Minibinder design against an Azospirillum NAD/NADP transhydrogenase alpha subunit-like protein

Target sequence: MKTFILSDDAMGRPSAVLPAPTTTFTIVLSPGQAKMAPVPTGARVVLFSASAPFWARIGETAAVPTADVLDGNGPEANPVARALEGASLIGLAAASACAVSLSFYR

Starting minibinder: SNSYYVNPMTEEVKEPYLRYFREKLAETGDRDKLIDLIKSTLYGYPPGTPPPESDDYALFSEKIVEEVIKEVFQ

All structures and binding effects described here were computed, and none was measured.

Candidate 1. E11K+F60Y changed a first-helix residue and a loop residue of the starting binder, neither in steady contact with the target. Predicted binding was much weaker, and the starting design remained the parent. The candidate could not be placed reliably on the target, a result the old contacts did not explain.

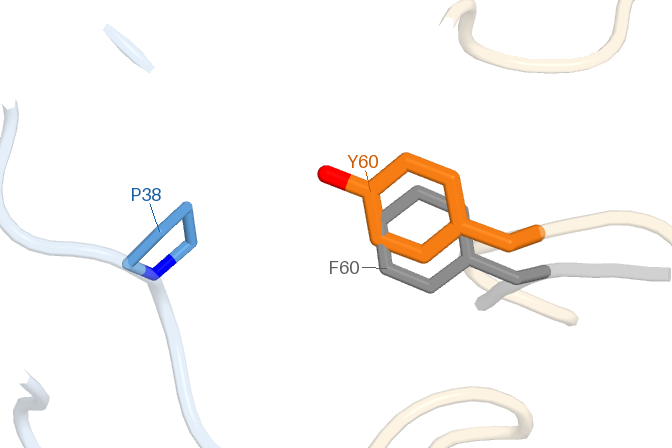
F60Y is shown with target P38; in close-ups the old side chain is gray, the new one orange and the target's residues blue. Dashes in these pictures mark polar contacts in a single prediction; the description keeps to bonds found in a majority of the models.

Candidate 2. P16M+R19T altered the first helix, where P16 had rested against target P38, V39 and S88, and R19 had hydrogen-bonded to S88. Predicted affinity fell sharply, and no dependable pose emerged. Methionine may have fitted poorly where the compact proline sat, or threonine may have been too short to reach S88.

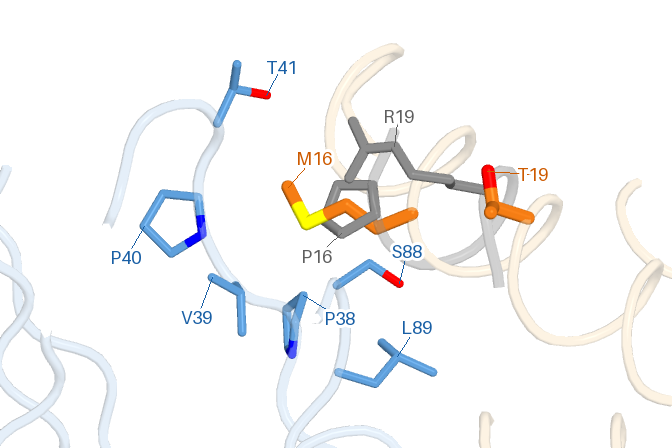
P16M+R19T is shown with target P38, V39 and S88.

Candidate 3. P16N+R19V+Y20F+L59R changed the same pair along with Y20, which lay against target M36 and L89, and loop residue L59, which grazed target I27, K35 and M36. The candidate had far lower predicted affinity and an uncertain pose. Valine could not supply arginine's hydrogen bond, and R59 may have brought a positive charge near target K35, but the individual effects could not be separated.

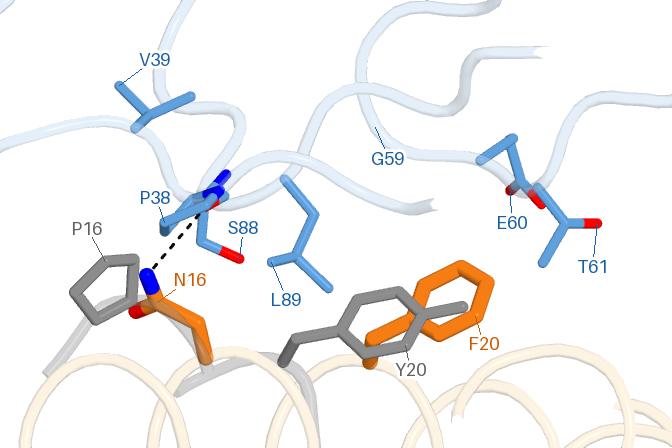
Y20F and P16N are shown with target P38, S88 and L89.

Candidate 4. P16S+E23K+D55E+Y57D replaced the proline beside target P38, two acidic residues without steady contacts, and a loop tyrosine that brushed target S30, Q33 and K35. Binding was predicted to be much weaker. No trustworthy complex was obtained. Serine's lower helix propensity and smaller nonpolar surface may have mattered, as may the altered charges.

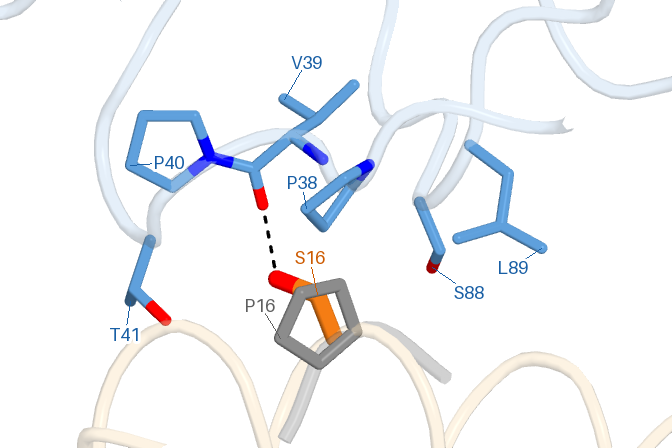
P16S is shown with target P38, V39 and S88.

Candidate 5. V13M+Y17S+P46T+Y57T included binder Y17, which had hydrogen-bonded to the backbone of target M36 and sat against P38 and L89. The others made light contacts: V13 with target F25 and P38, P46 with G32 and A34, and Y57 around Q33. Predicted affinity was far lower, with the binding position unresolved. Y17S was a likely contributor, since serine keeps a hydroxyl but lacks the ring that gives it reach and covers nonpolar surface.

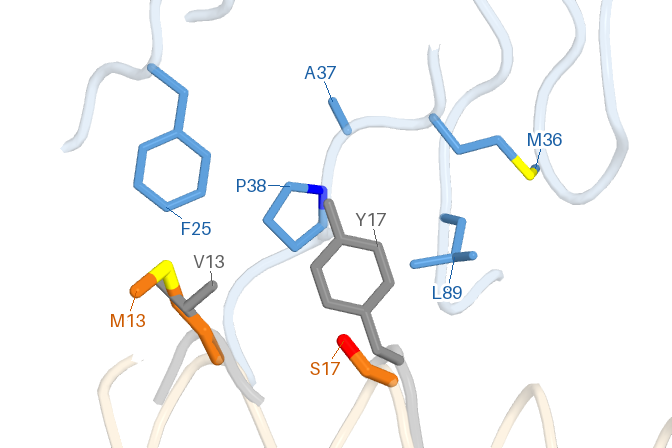
V13M and Y17S are shown with target F25, M36, P38 and L89, with the variant laid onto the parent's pose.

Candidate 6. V13H+Y17R+Y45E+Y57F again changed the tyrosine bonded to target M36 and its lightly engaged companions V13 and Y57, plus Y45, which skimmed target A34. A large drop in predicted affinity followed, and the pose was unreliable. Arginine can donate hydrogen bonds, but its flexible, charged side chain was probably a poor substitute for a ring against target P38 and L89.

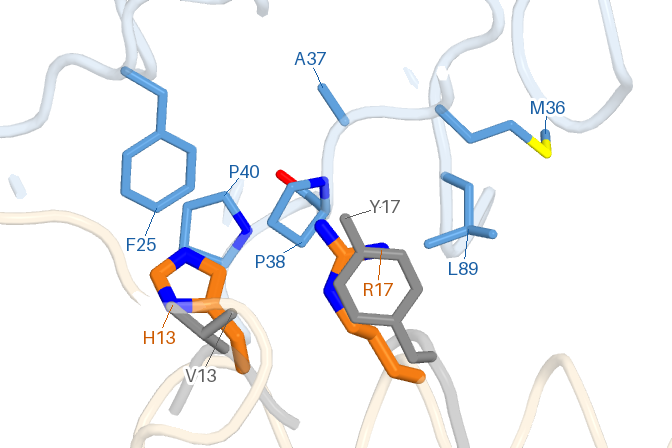
Y17R and V13H are shown with target M36, P38 and L89, with the variant laid onto the parent's pose.

Candidate 7. E12D+V13M changed neighbors in the first helix: E12 had no steady contact, and V13 lightly met target F25 and P38. Predicted binding was weaker. D12 just reached target T41, and M13 settled against P38, so the contacts did not account for the loss. Aspartate's poorer fit to a helix was one possible cause.

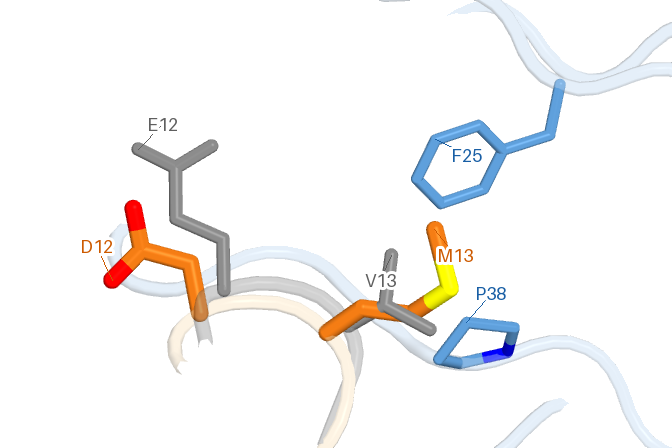
V13M and E12D are shown with target F25 and P38.

Candidate 8. Y17W+Y20I+P46Q+Y57Q replaced both tyrosines that covered target L89 and engaged M36, along with loop residues lightly touching the target around Q33. The computed result was much weaker binding, with no credible placement. Tryptophan is aromatic, but its larger ring and differently placed donor may not have reproduced Y17's fit, while isoleucine offered less reach than Y20.

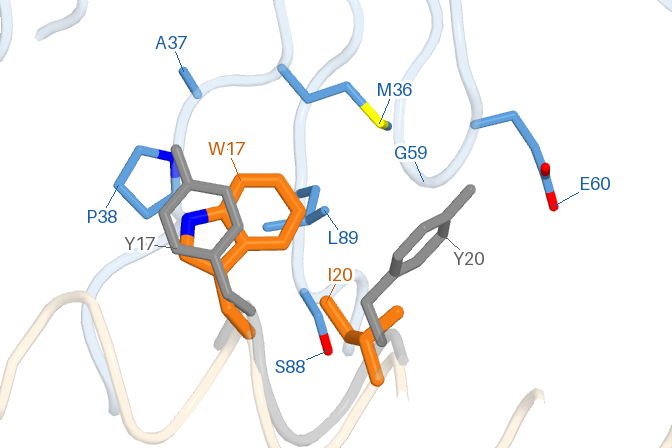
Y20I and Y17W are shown with target M36, P38 and L89, with the variant laid onto the parent's pose.

Candidate 9. Y20V+P46W changed the tyrosine against target M36 and L89 and the proline skimming target G32 and A34. Predicted affinity was lower, and the binder adopted a different pose. V20 met target P38 and L89 instead of M36, while W46 only brushed Q33. The shift suggested that the original arrangement needed the tyrosine's reach, the proline's shape, or both.

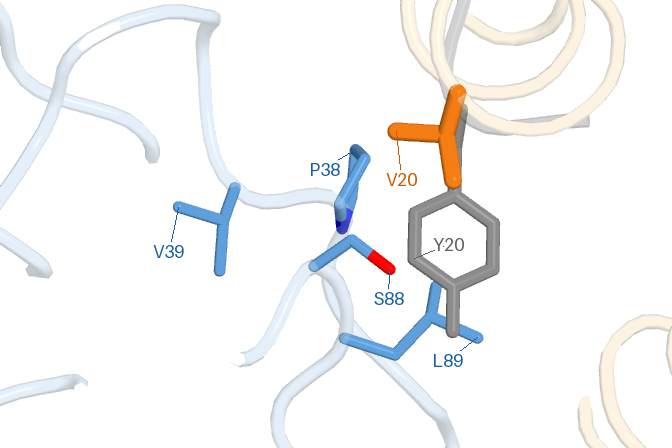
Y20V is shown with target P38, S88 and L89, with the old binder laid onto the new pose.

Candidate 10. L59F+F73L exchanged the loop leucine that grazed target I27, K35 and M36, and a third-helix phenylalanine with no steady contact. Predicted binding was stronger, and this candidate became the parent. F59 lay firmly against target I27 and K35, while L73 made no lasting contact. The broad ring probably covered the isoleucine and the lysine's hydrocarbon stem better than leucine had, although F73L could have helped indirectly.

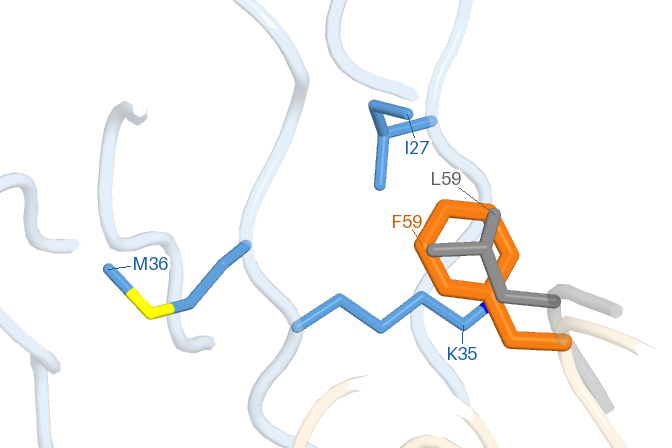
L59F is shown with target I27, K35 and M36.

Candidate 11. E15D+Y17I+Y45H+Y57L, made on the new parent, replaced the tyrosine bonded to target M36 and residues lightly touching target T41 (E15), A34 (Y45) and Q33 (Y57). Affinity was predicted to be far lower, and the complex was poorly defined. Isoleucine kept position 17 nonpolar but could not make the side-chain hydrogen bond, one plausible source of the loss.

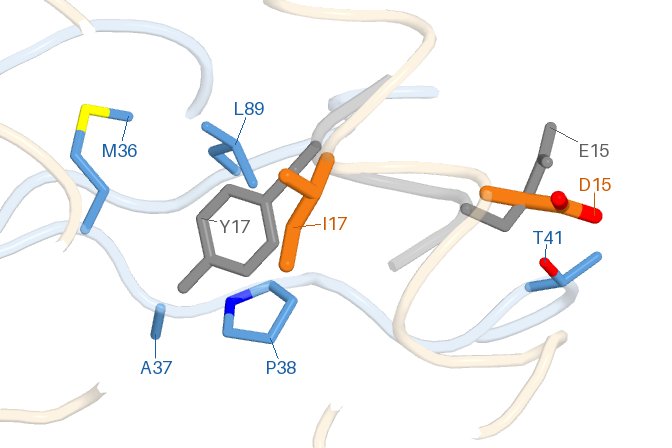
Y17I and E15D are shown with target M36, P38, T41 and L89.

Candidate 12. E15Q+Y20L neutralized a glutamate at the edge of target T41 and removed the ring lying on target M36 and L89. This gave much weaker predicted binding and no reliable pose. Y20 had been the more engaged residue, so hydrophobicity alone was probably insufficient there, though E15Q was not tested separately.

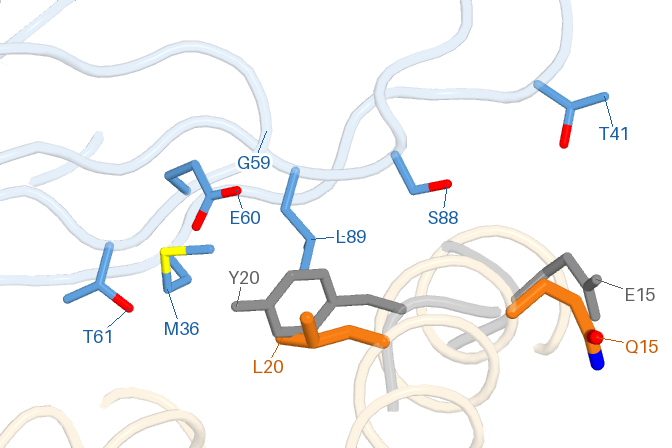
Y20L and E15Q are shown with target M36, T41 and L89.

Candidate 13. V13A+K24A+G44L+F59Y affected V13's light contact with target P38, K24's salt bridge to target E60, G44's backbone hydrogen bond to target Q33, and F59's packing against target I27 and K35. Predicted affinity dropped steeply, leaving the pose in doubt. Alanine could not form the salt bridge, and leucine may have crowded the loop or prevented a backbone shape that glycine allowed.

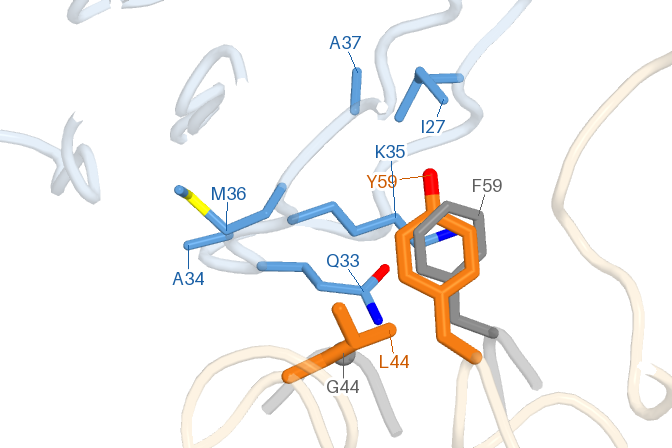
F59Y and G44L are shown with target I27, Q33 and K35.

Candidate 14. Y20K+F59M removed the rings lying against target M36 and L89 and against target I27 and K35, respectively. Predicted binding was much weaker. K20 still touched L89, hydrogen-bonded to the backbone of target G59 and formed a salt bridge with target E60, but binder K24 lost its own bridge to E60. M59 retained only K35. The salt bridge had thus merely changed hands, and the lost packing on M36 and I27 probably outweighed the new hydrogen bond.

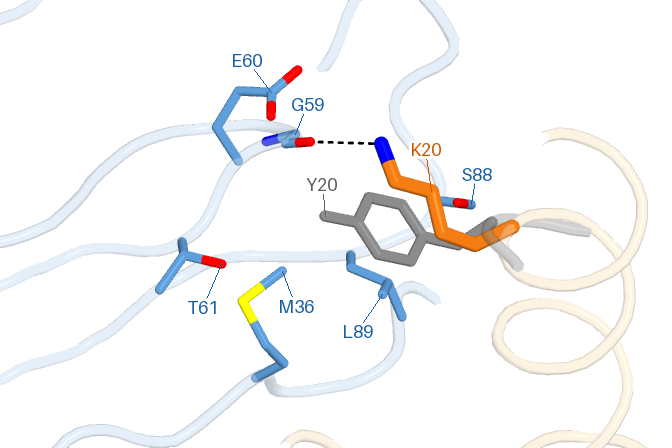
Y20K is shown with target M36, G59, E60 and L89.

Candidate 15. P16I+T41W enlarged the proline against target P38, V39 and S88 and the binder's second-helix threonine against target M36. The candidate showed far lower predicted affinity and could not be positioned with confidence. Either bulkier side chain may have held the surfaces apart.

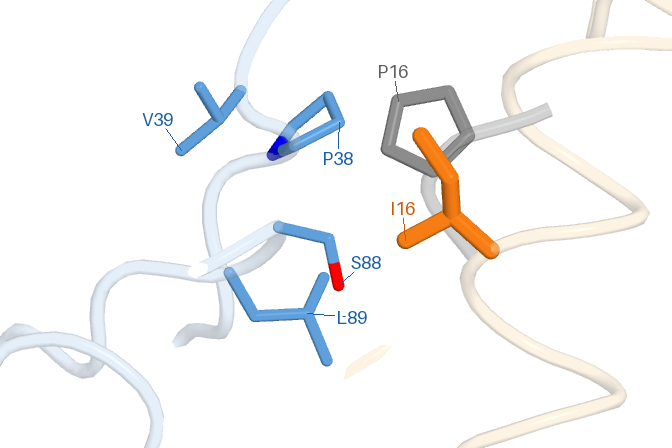
P16I is shown with target P38, V39 and S88.

Candidate 16. V13I+P16E+K24R+F59I changed the residues beside target P38, the lysine paired with target E60, and the ring on target I27 and K35. Predicted binding weakened greatly. I13 met target F25, P38 and P40; E16 hydrogen-bonded to target T41 and S88; and binder E12 gained contacts with target P40 and T41. However, R24 had no steady partner, I59 kept only K35, and both binder Y17's hydrogen bond and Y20's packing with target M36 disappeared. Gains at one end of the helix apparently could not offset the losses around M36, E60 and I27.

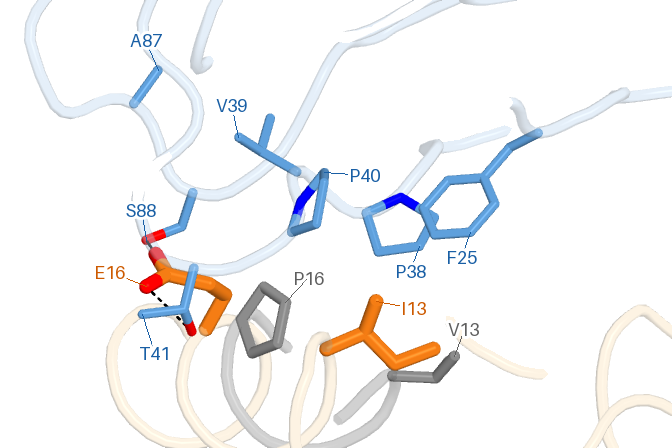
P16E and V13I are shown with target F25, P38, P40, T41 and S88.

Candidate 17. Y17D+Y20H replaced only the tyrosine pair engaging target M36 and L89. Predicted affinity was much lower, and no convincing pose was found. With nothing else changed, this showed that at least one replacement was poorly tolerated, probably because shorter, more polar side chains could not cover that nonpolar patch.

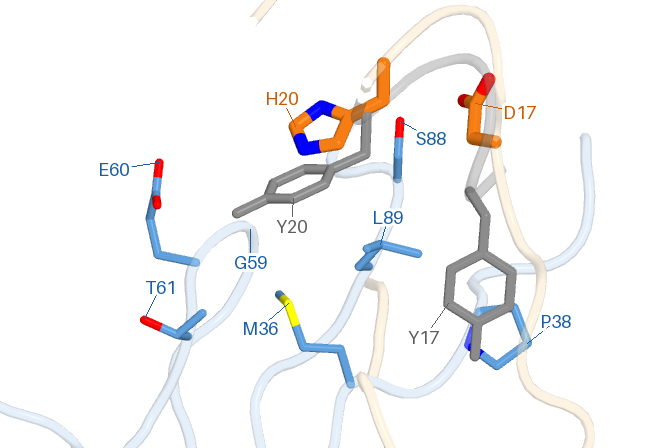
Y20H and Y17D are shown with target M36, P38 and L89, with the variant laid onto the parent's pose.

Candidate 18. E11K+P51K+E53N+F59L changed three residues without steady contacts and returned the phenylalanine on target I27 and K35 to leucine. Binding was predicted to be weaker. L59 again only grazed target I27, K35 and M36, and the other new residues made no lasting contact. Since L73 was retained, this supported F59 as the source of candidate 10's gain, though the accompanying charge changes left some doubt.

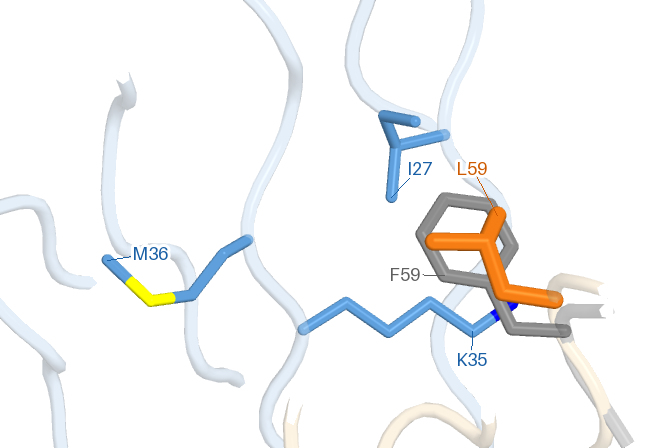
F59L is shown with target I27, K35 and M36.

Candidate 19. V13N+P16A+T41V+Y57D changed V13, lightly touching target P38; P16, against target P38, V39 and S88; binder T41, against target M36; and Y57, brushing target Q33. Predicted affinity was far higher, and all four replacements were kept. N13 rested on P38, V41 stayed on M36, and A16 lay against P38 and S88 with a backbone hydrogen bond to S88. D57 hydrogen-bonded to target S30 and, through its backbone, to Q33. Elsewhere, binder E12 gained hydrogen bonds to target T41, and binder Y45 formed a backbone-to-backbone bond with target A34. Small, helix-favoring alanine may have seated the helix better while aspartate secured the loop. No replacement could be credited alone, and Y57D had also appeared in the much weaker predicted binder of candidate 4.

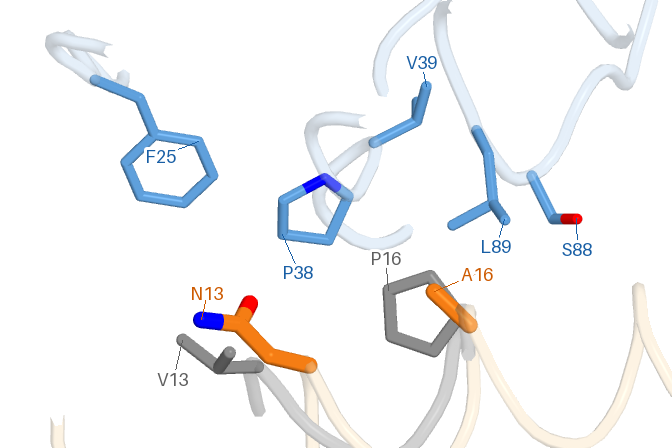
P16A and V13N are shown with target P38, V39 and S88.

Candidate 19 was the best design overall, with a confidently modelled interface and much stronger predicted binding than the start. It carried V13N+P16A+T41V+Y57D+L59F+F73L.

Final minibinder: SNSYYVNPMTEENKEAYLRYFREKLAETGDRDKLIDLIKSVLYGYPPGTPPPESDDDAFFSEKIVEEVIKEVLQ

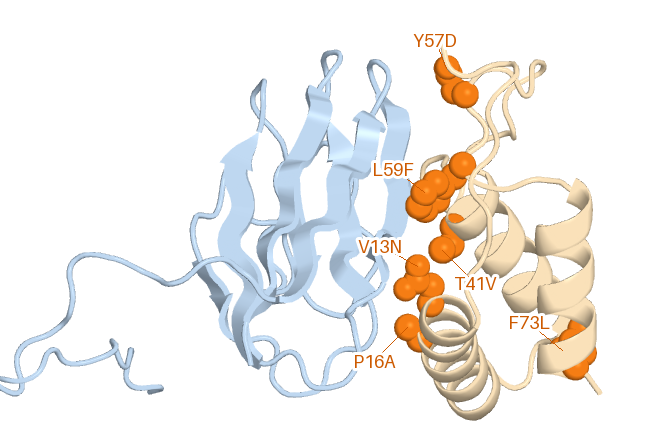
The final complex is shown with the target pale blue, the binder pale orange and the side chains that differ from the start as orange spheres.

The predictions favored a binder that covered target M36, P38 and L89 with tyrosines at 17 and 20, with Y17 also hydrogen-bonding to the M36 backbone. Every candidate that replaced either had weaker predicted binding, although always alongside other changes. Nearby, they favored compact residues, alanine at 16 against target P38 and S88 and valine at 41 against M36. Phenylalanine at 59 suited target I27 and K35 better than the aliphatic alternatives.

Around that core, the favored design placed polar contacts: binder E12 with target T41, R19 with the target G86 backbone, K24 with target E60, and D57 with target S30 and Q33. Its loop used the backbones of G44 and Y45 to bond to target Q33 and A34, while P46 and P47 rested on target A34 and T61. The predictions argued against bulk at binder positions 16, 41 and 44, against removing the rings at 17, 20 and 59, and against gaining peripheral hydrogen bonds at the expense of the contacts with target M36.